Student: The target is a TlpA family protein disulfide reductase from Halobacteria: MEPLDVETIDASGSSDGTVTVPQRGQVTVLELFATWCSVCESMMSELTTAHERLGDEVQFVSVTNEPLGETVTRADVSAWWTDHEGAWTLGADTGLTLTQRLDAKGVPYTVVFDADNRITWSHRGRTDASKLETVVERARTE

The starting minibinder is: QRRRRRRRLLKTLKDILEHLLEMLEEARRAREEGPSEAIAKAIRILEKDIKYYRKKIEELEEEA

Backbone model:
Amino acid sequence: MEPLDVETIDASGSSDGTVTVPQRGQVTVLELFATWCSVCESMMSELTTAHERLGDEVQFVSVTNEPLGETVTRADVSAWWTDHEGAWTLGADTGLTLTQRLDAKGVPYTVVFDADNRITWSHRGRTDASKLETVVERARTE
Amino acid sequence: QRRRRRRRLLKTLKDILEHLLEMLEEARRAREEGPSEAIAKAIRILEKDIKYYRKKIEELEEEA
Repeated sequence: MEPLDVETIDASGSSDGTVTVPQRGQVTVLELFATWCSVCESMMSELTTAHERLGDEVQFVSVTNEPLGETVTRADVSAWWTDHEGAWTLGADTGLTLTQRLDAKGVPYTVVFDADNRITWSHRGRTDASKLETVVERARTE
Repeated sequence: QRRRRRRRLLKTLKDILEHLLEMLEEARRAREEGPSEAIAKAIRILEKDIKYYRKKIEELEEEA
């Protein structure tokens, strides 16, 4: 997949700006979420566990597809992130470019990219931290 | 190119709307099991988002 620049939000582990997703030379874990989504809330503990175990060598990015400035504010998303103890890059897909590129049909949606920006695994719905760690390690060795 | 981009955007918006409608139904069922501020907030956001996406889709279809 060709990389995209994604808008980022100031919150714990994240700052306002842009991030390149996926980032060549790293395995990437991308999570699409929404603040209304209870399964996405439950995923935060699994993502936190995987993020702590896999370390800084893996790019972790969570991106909301919610329409910022229309139905939800940046402050709403940042508060949600804090409430669920997020600690990595937080972004927004305001123009739906990332959603279109991935053909994402719902949240939560988890995608793993290898260091060559190739999708090696994707899943709609809840995913355990141990499964994430397994697919990330597979992406590292392939 | 403009028609191809419009069709892709419409597809994306319709897919999002379908998902939101499913999630709203699930949230309303969960609300029947007892009061929850988290569920009430989720329903309010879902209803706002559904209204937004219905309007957006309608506008794009009228431009075609």

Tutor: All structures and binding effects here are computed, not measured, and may be mistaken.

Student: I can only afford mutants that improve binding. Does I45F+D49L qualify?

Tutor: Binder Ile45 rests on target Trp36, while Asp49 hydrogen-bonds to target Thr71 near the like-charged Glu66. It doesn't; predicted binding falls. Leu49 meets Trp36 and Thr71, but Phe45 only grazes Trp36, perhaps fitting poorly.

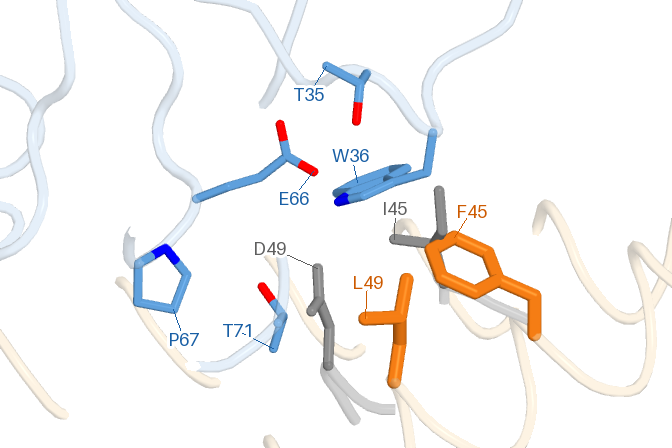
I45F+D49L near target Trp36, Glu66 and Thr71, with old side chains gray, new ones orange and target residues blue. In every panel, a dashed line is a polar contact in that particular model; the text follows the consensus of the predictions, so the two can differ.

Student: Does D49V+Y53I make the binder stick better?

Tutor: This replaces Asp49 and Tyr53, which lies against target Pro67. No, predicted binding is far worse, with no reliable pose. Both newcomers are beta-branched, which may strain the helix.

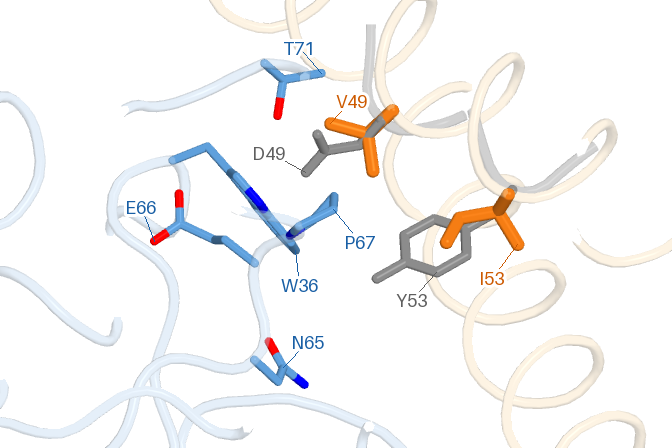
D49V+Y53I near target Pro67 and Thr71.

Student: What is the net effect of I45L+D49M?

Tutor: These again replace the binder's contacts with Trp36 and Thr71. A large predicted loss. Met49 touches both, but Leu45 loses its hold and Tyr53 leaves Pro67. Shape seems to matter beyond hydrophobicity.

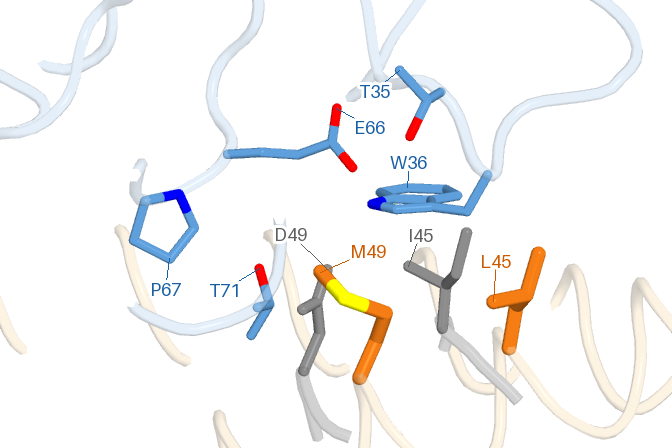
I45L+D49M near target Trp36 and Thr71.

Student: With H19T+I45E+L46W+Y53E, would binding stay the same?

Tutor: Binder His19, Ile45 and Leu46 surround Trp36, and Tyr53 touches Pro67. No, predicted binding drops sharply, and no dependable pose emerges. Putting charges at two hydrophobic contacts is a plausible cause.

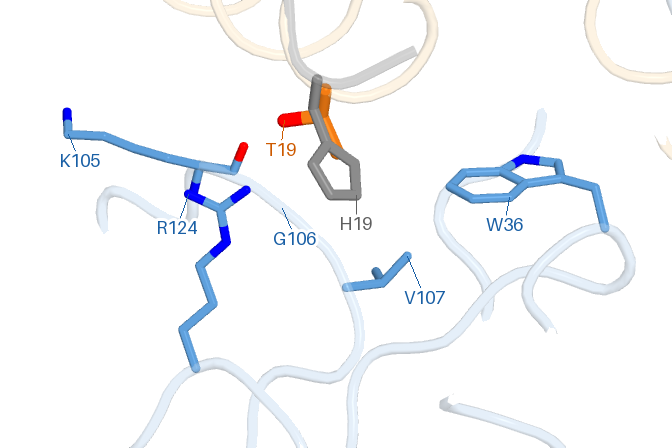
H19T, overlaid on the parent's pose, near target Trp36 and Arg124.

Student: Does L20I+I45D earn a place in my budget?

Tutor: Binder Leu20 and Ile45 both lean on Trp36. It doesn't; predicted binding collapses, leaving the pose uncertain. Burying aspartate against that ring is probably costly.

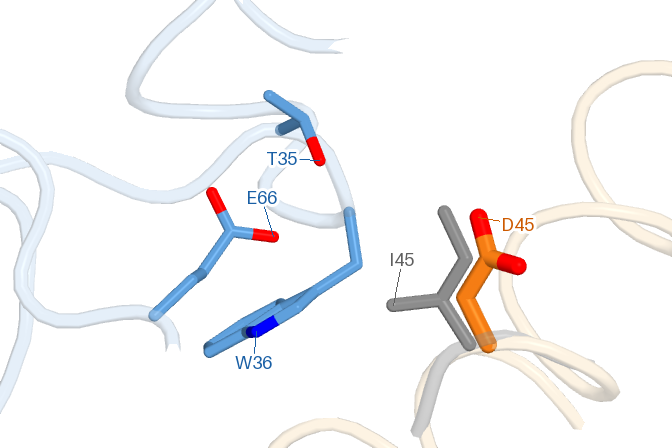
I45D, overlaid on the parent's pose, near target Trp36 and Glu66.

Student: Does H19F+A38K tighten binding?

Tutor: His19 touches target Trp36 and Gly106 and hydrogen-bonds to Arg124 and the Val107 backbone; Ala38 has no steady partner. Yes, predicted binding improves, making this the parent sequence. Phe19 trades those bonds for packing against Trp36 and target residues 105–107, while Lys38 forms a salt bridge with target Glu41. Either could help.

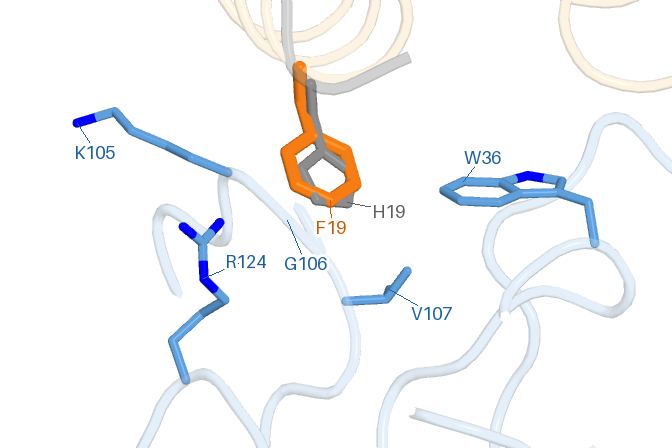
H19F near target Trp36, Lys105, Val107 and Arg124.

Student: What does R8H+D15Y+K38R+I45R do overall?

Tutor: Binder Arg8 contacts target Gln100, Asp15 lies against target Lys105, Lys38 pairs with Glu41, and Ile45 touches Trp36. A large predicted loss, in a different pose. Arg38 keeps Glu41, but His8 loses contact, Tyr15 meets Gln100, and Arg45 moves to Pro67 and Thr71, possibly because its charge suits Trp36's surroundings poorly.

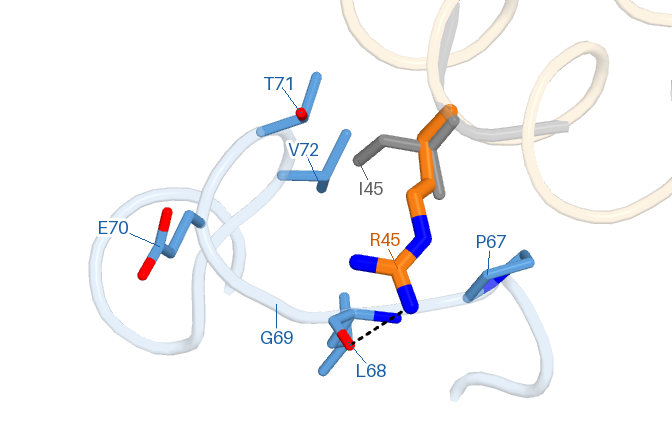
I45R near target Pro67, Leu68 and Thr71, with the old binder overlaid on the new pose.

Student: Would Y52T+Y53V leave binding unchanged?

Tutor: Both binder tyrosines cover Pro67, and Tyr52 also reaches target Glu70 and Thr71. No, predicted binding falls steeply, without a trustworthy pose. Short side chains probably cannot cover this loop as the rings do.

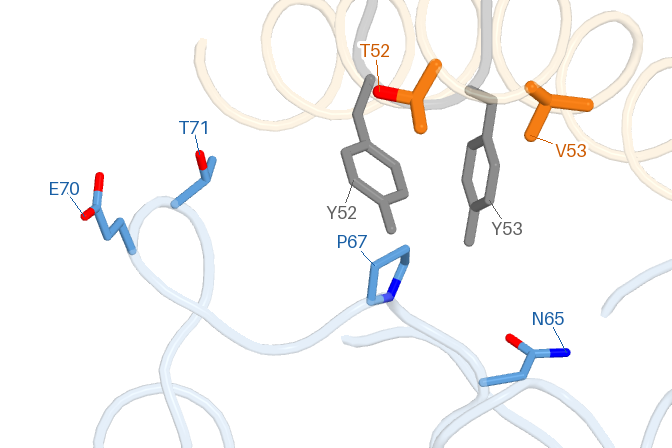
Y52T+Y53V near target Pro67, Glu70 and Thr71.

Student: Is T12L+D15E worth paying for?

Tutor: Binder Thr12 touches target Leu96; Asp15 sits by target Lys105 and Asp103. It isn't; predicted binding declines. Leu12 shifts to target Thr99 and Gln100, and Glu15 keeps the same neighbours. Binder Lys11 loses its salt bridge to Asp103 and Ile16 leaves Leu96, which may contribute.

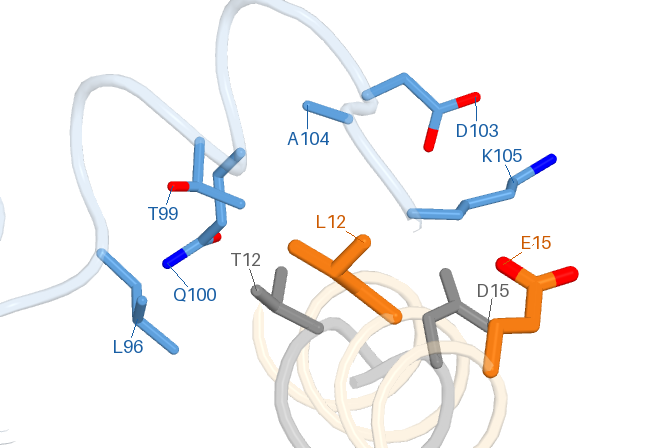
T12L+D15E near target Leu96, Gln100, Asp103 and Lys105.

Student: Does F19H+E25A grip better?

Tutor: Phe19 lies against Trp36 and target residues 105–107; binder Glu25 has no lasting contact. No, predicted binding stays roughly level. His19 regains its hydrogen bonds and Ala25 makes no contact. Either ring seems acceptable, so Lys38 may have mattered in the earlier gain.

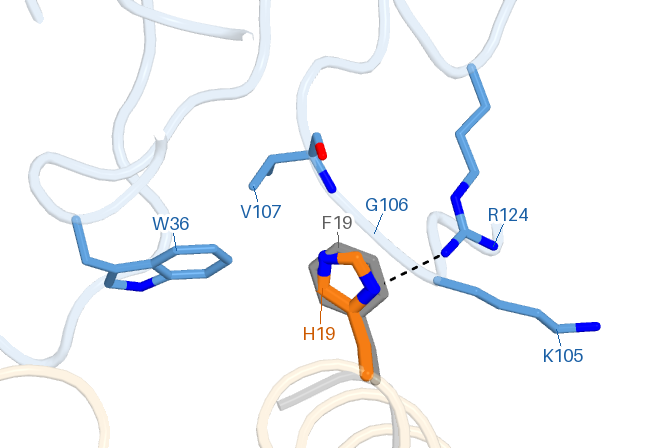
F19H near target Trp36, Val107 and Arg124.

Student: What is the net result of F19H+L20D?

Tutor: Both parent residues touch Trp36. Essentially no predicted effect. His19 again hydrogen-bonds, while Asp20 only brushes Trp36, suggesting that contact is dispensable here.

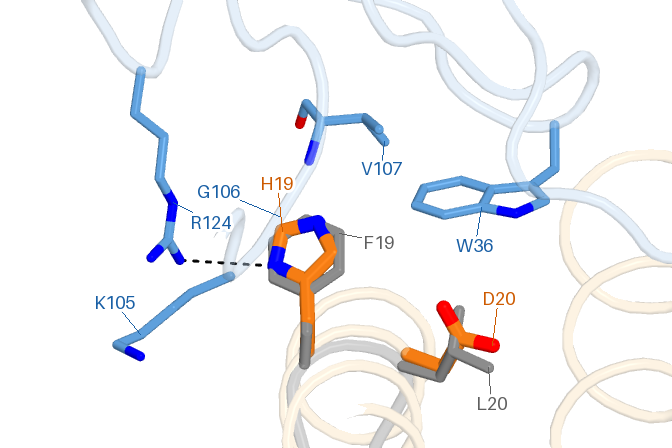
F19H+L20D near target Trp36, Val107 and Arg124.

Student: If only R8D+A42M differed, would binding hold steady?

Tutor: Arg8 lies against Gln100, with a backbone hydrogen bond; binder Ala42 skims Trp36. Yes, predicted binding is about the same. Asp8 keeps the bond, which needs no particular side chain, and Met42 settles on Trp36 without evident benefit.

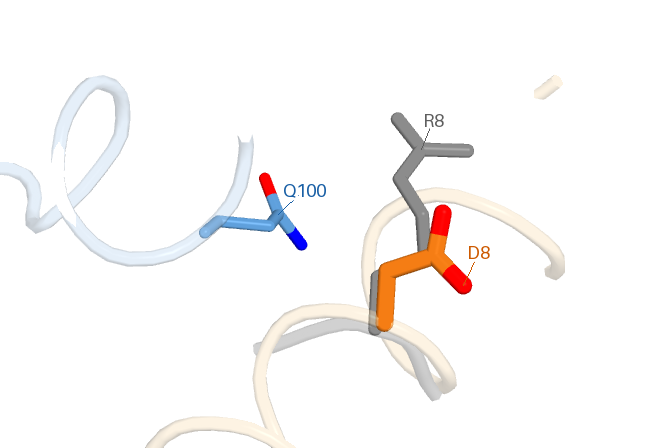
R8D beside target Gln100.

Student: Does K11L+L20F+M23F+I45V make the cut?

Tutor: Lys11 pairs with Asp103, and binder Leu20, Met23 and Ile45 contact Trp36. It doesn't; predicted binding plunges, with no reliable pose. The added rings may crowd Trp36, though no mutation can be singled out.

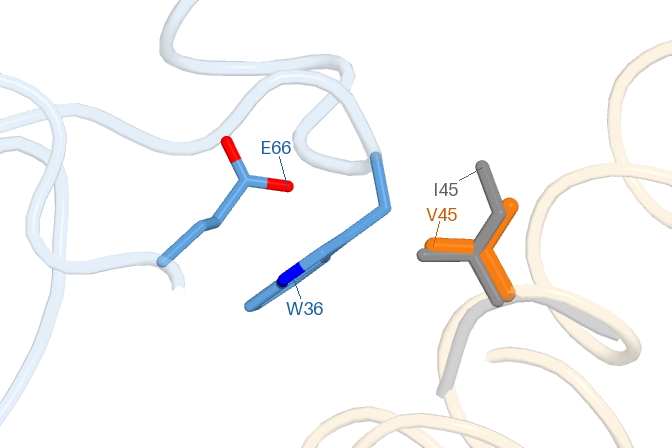
I45V, overlaid on the parent's pose, near target Trp36 and Glu66.

Student: Does T12L+L20V improve the hold?

Tutor: Thr12 touches Leu96, and Leu20 touches Trp36. No, predicted binding hardly moves. Leu12 again meets Thr99 and Gln100, and Val20 grazes Trp36. Lys11 loses its bridge here too, but Asp15 gains one with Lys105, perhaps compensating.

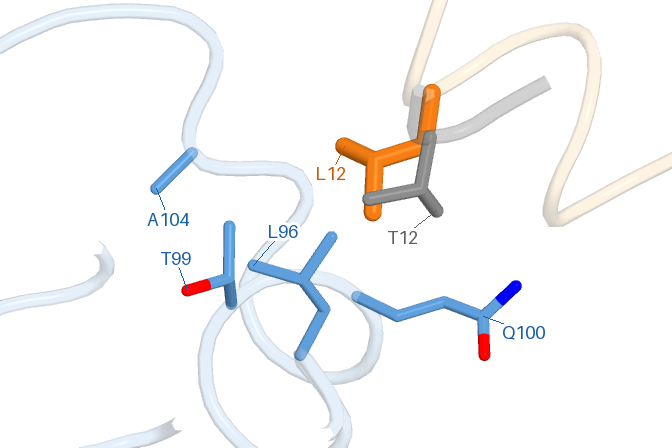
T12L near target Leu96, Thr99 and Gln100.

Student: On balance, what does A30K+D49Y do?

Tutor: Binder Ala30 has no steady contact; Asp49 bonds to Thr71 beside Glu66. A predicted gain, so this becomes the parent sequence. Lys30 finds no partner and Lys38's bridge lapses, but Tyr49 lies against Trp36, Glu66 and Thr71 and hydrogen-bonds to Glu66. Relieving charge repulsion may help, although earlier uncharged replacements, paired with mutations at 45 or 53, fared badly.

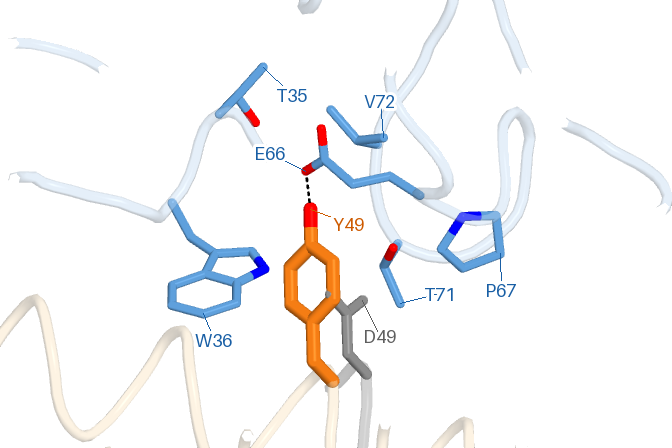
D49Y near target Trp36, Glu66 and Thr71.

Student: Would binding be the same with L20D+M23Q?

Tutor: Leu20 and Met23 both rest on Trp36. No, predicted binding decreases. Gln23 keeps that contact, while Asp20 scarcely does. Asp20 was tolerated earlier, so losing Met23, or making both positions polar, may be the cost.

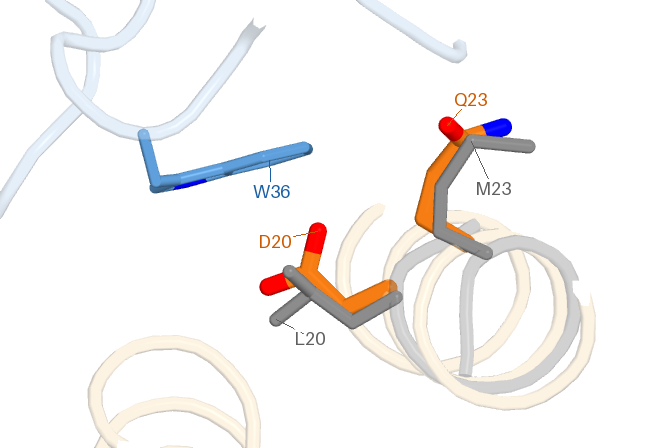
L20D+M23Q beside target Trp36.

Student: Does R8A+I16V+Y49A+A64L qualify for my budget?

Tutor: Arg8 grazes Gln100, Ile16 touches Leu96, Tyr49 contacts Trp36, Glu66 and Thr71, and binder Ala64 has no partner. It qualifies; predicted binding rises, giving a new parent sequence. Ala8's backbone bonds to Gln100, Val16 and Ala49 make only faint contact, and Leu64 none. Lys38 regains Glu41, Ala42 meets Trp36, and Ile45 reaches target Val72. Smaller side chains may let the helices seat better, but no single mutation can be credited.

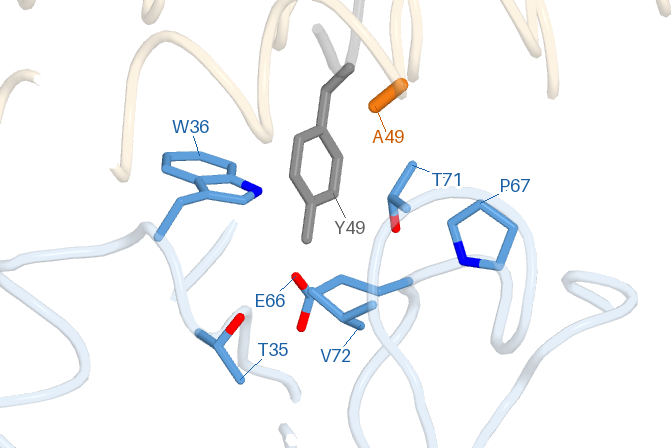
Y49A near target Trp36, Glu66 and Thr71.

Student: Does R4E+I39V make it bind better?

Tutor: Neither binder residue steadily touches the target. No, predicted binding stays about level. Their replacements make no lasting contact either.

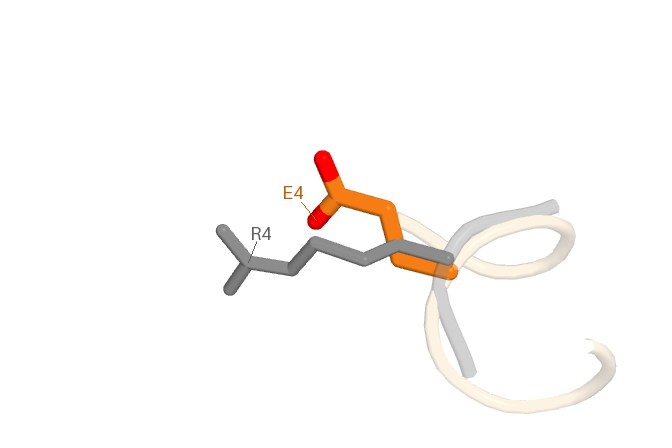
R4E, with no target residue close enough to draw.

Student: And the net effect of A27N+E58K?

Tutor: Both binder residues lack steady target contacts. Practically none is predicted. Asn27 and Lys58 also stay out of the interface, which likely explains it.

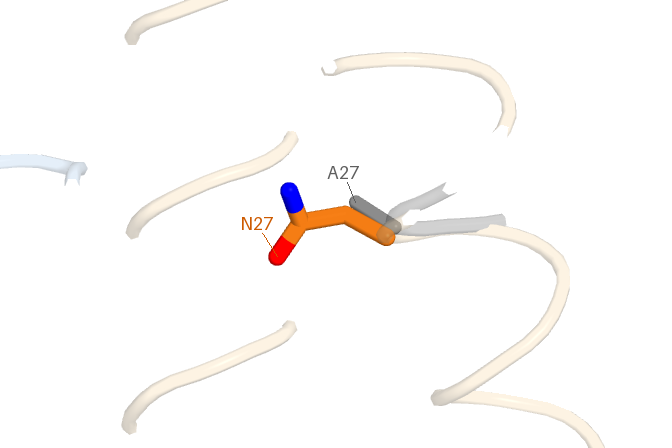
A27N, with no target residue within drawing range.

Student: Which design comes out best?

Tutor: The one carrying R8A+I16V+H19F+A30K+A38K+D49A+A64L, predicted to bind far better than the start: QRRRRRRALLKTLKDVLEFLLEMLEEARRKREEGPSEKIAKAIRILEKAIKYYRKKIEELEEEL

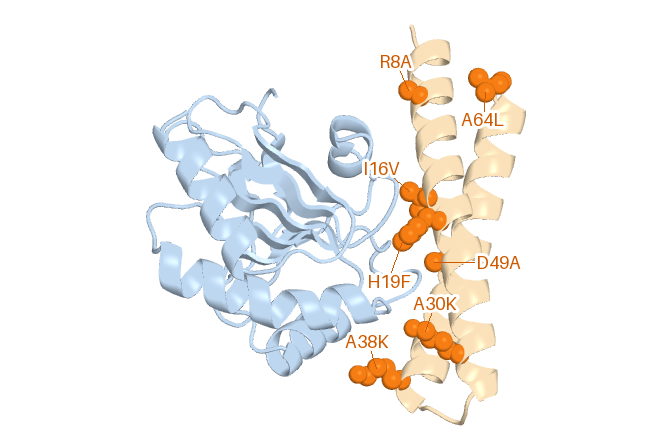
The final complex, with the target pale blue, the binder pale orange and mutated side chains as orange spheres.

Student: What does this target want from a binder?

Tutor: The predictions favor a mostly hydrophobic cradle for target Trp36, built from binder positions 19, 20, 23, 42, 45 and 46. Phenylalanine or histidine suits 19, and 20 and 42 tolerate some change. Keep Met23 and especially Ile45: every mutant replacing either lost ground, though always alongside other mutations.

They also favor tyrosines at 52 and 53 over target Pro67, with lysines at 11 and 38 facing target Asp103 and Glu41. Position 49 appears to suit alanine or tyrosine better than an acid beside target Glu66, and position 8 can be small because its backbone makes the bond. Avoid charge at 45, shortening both tyrosines, and making 20 and 23 polar together.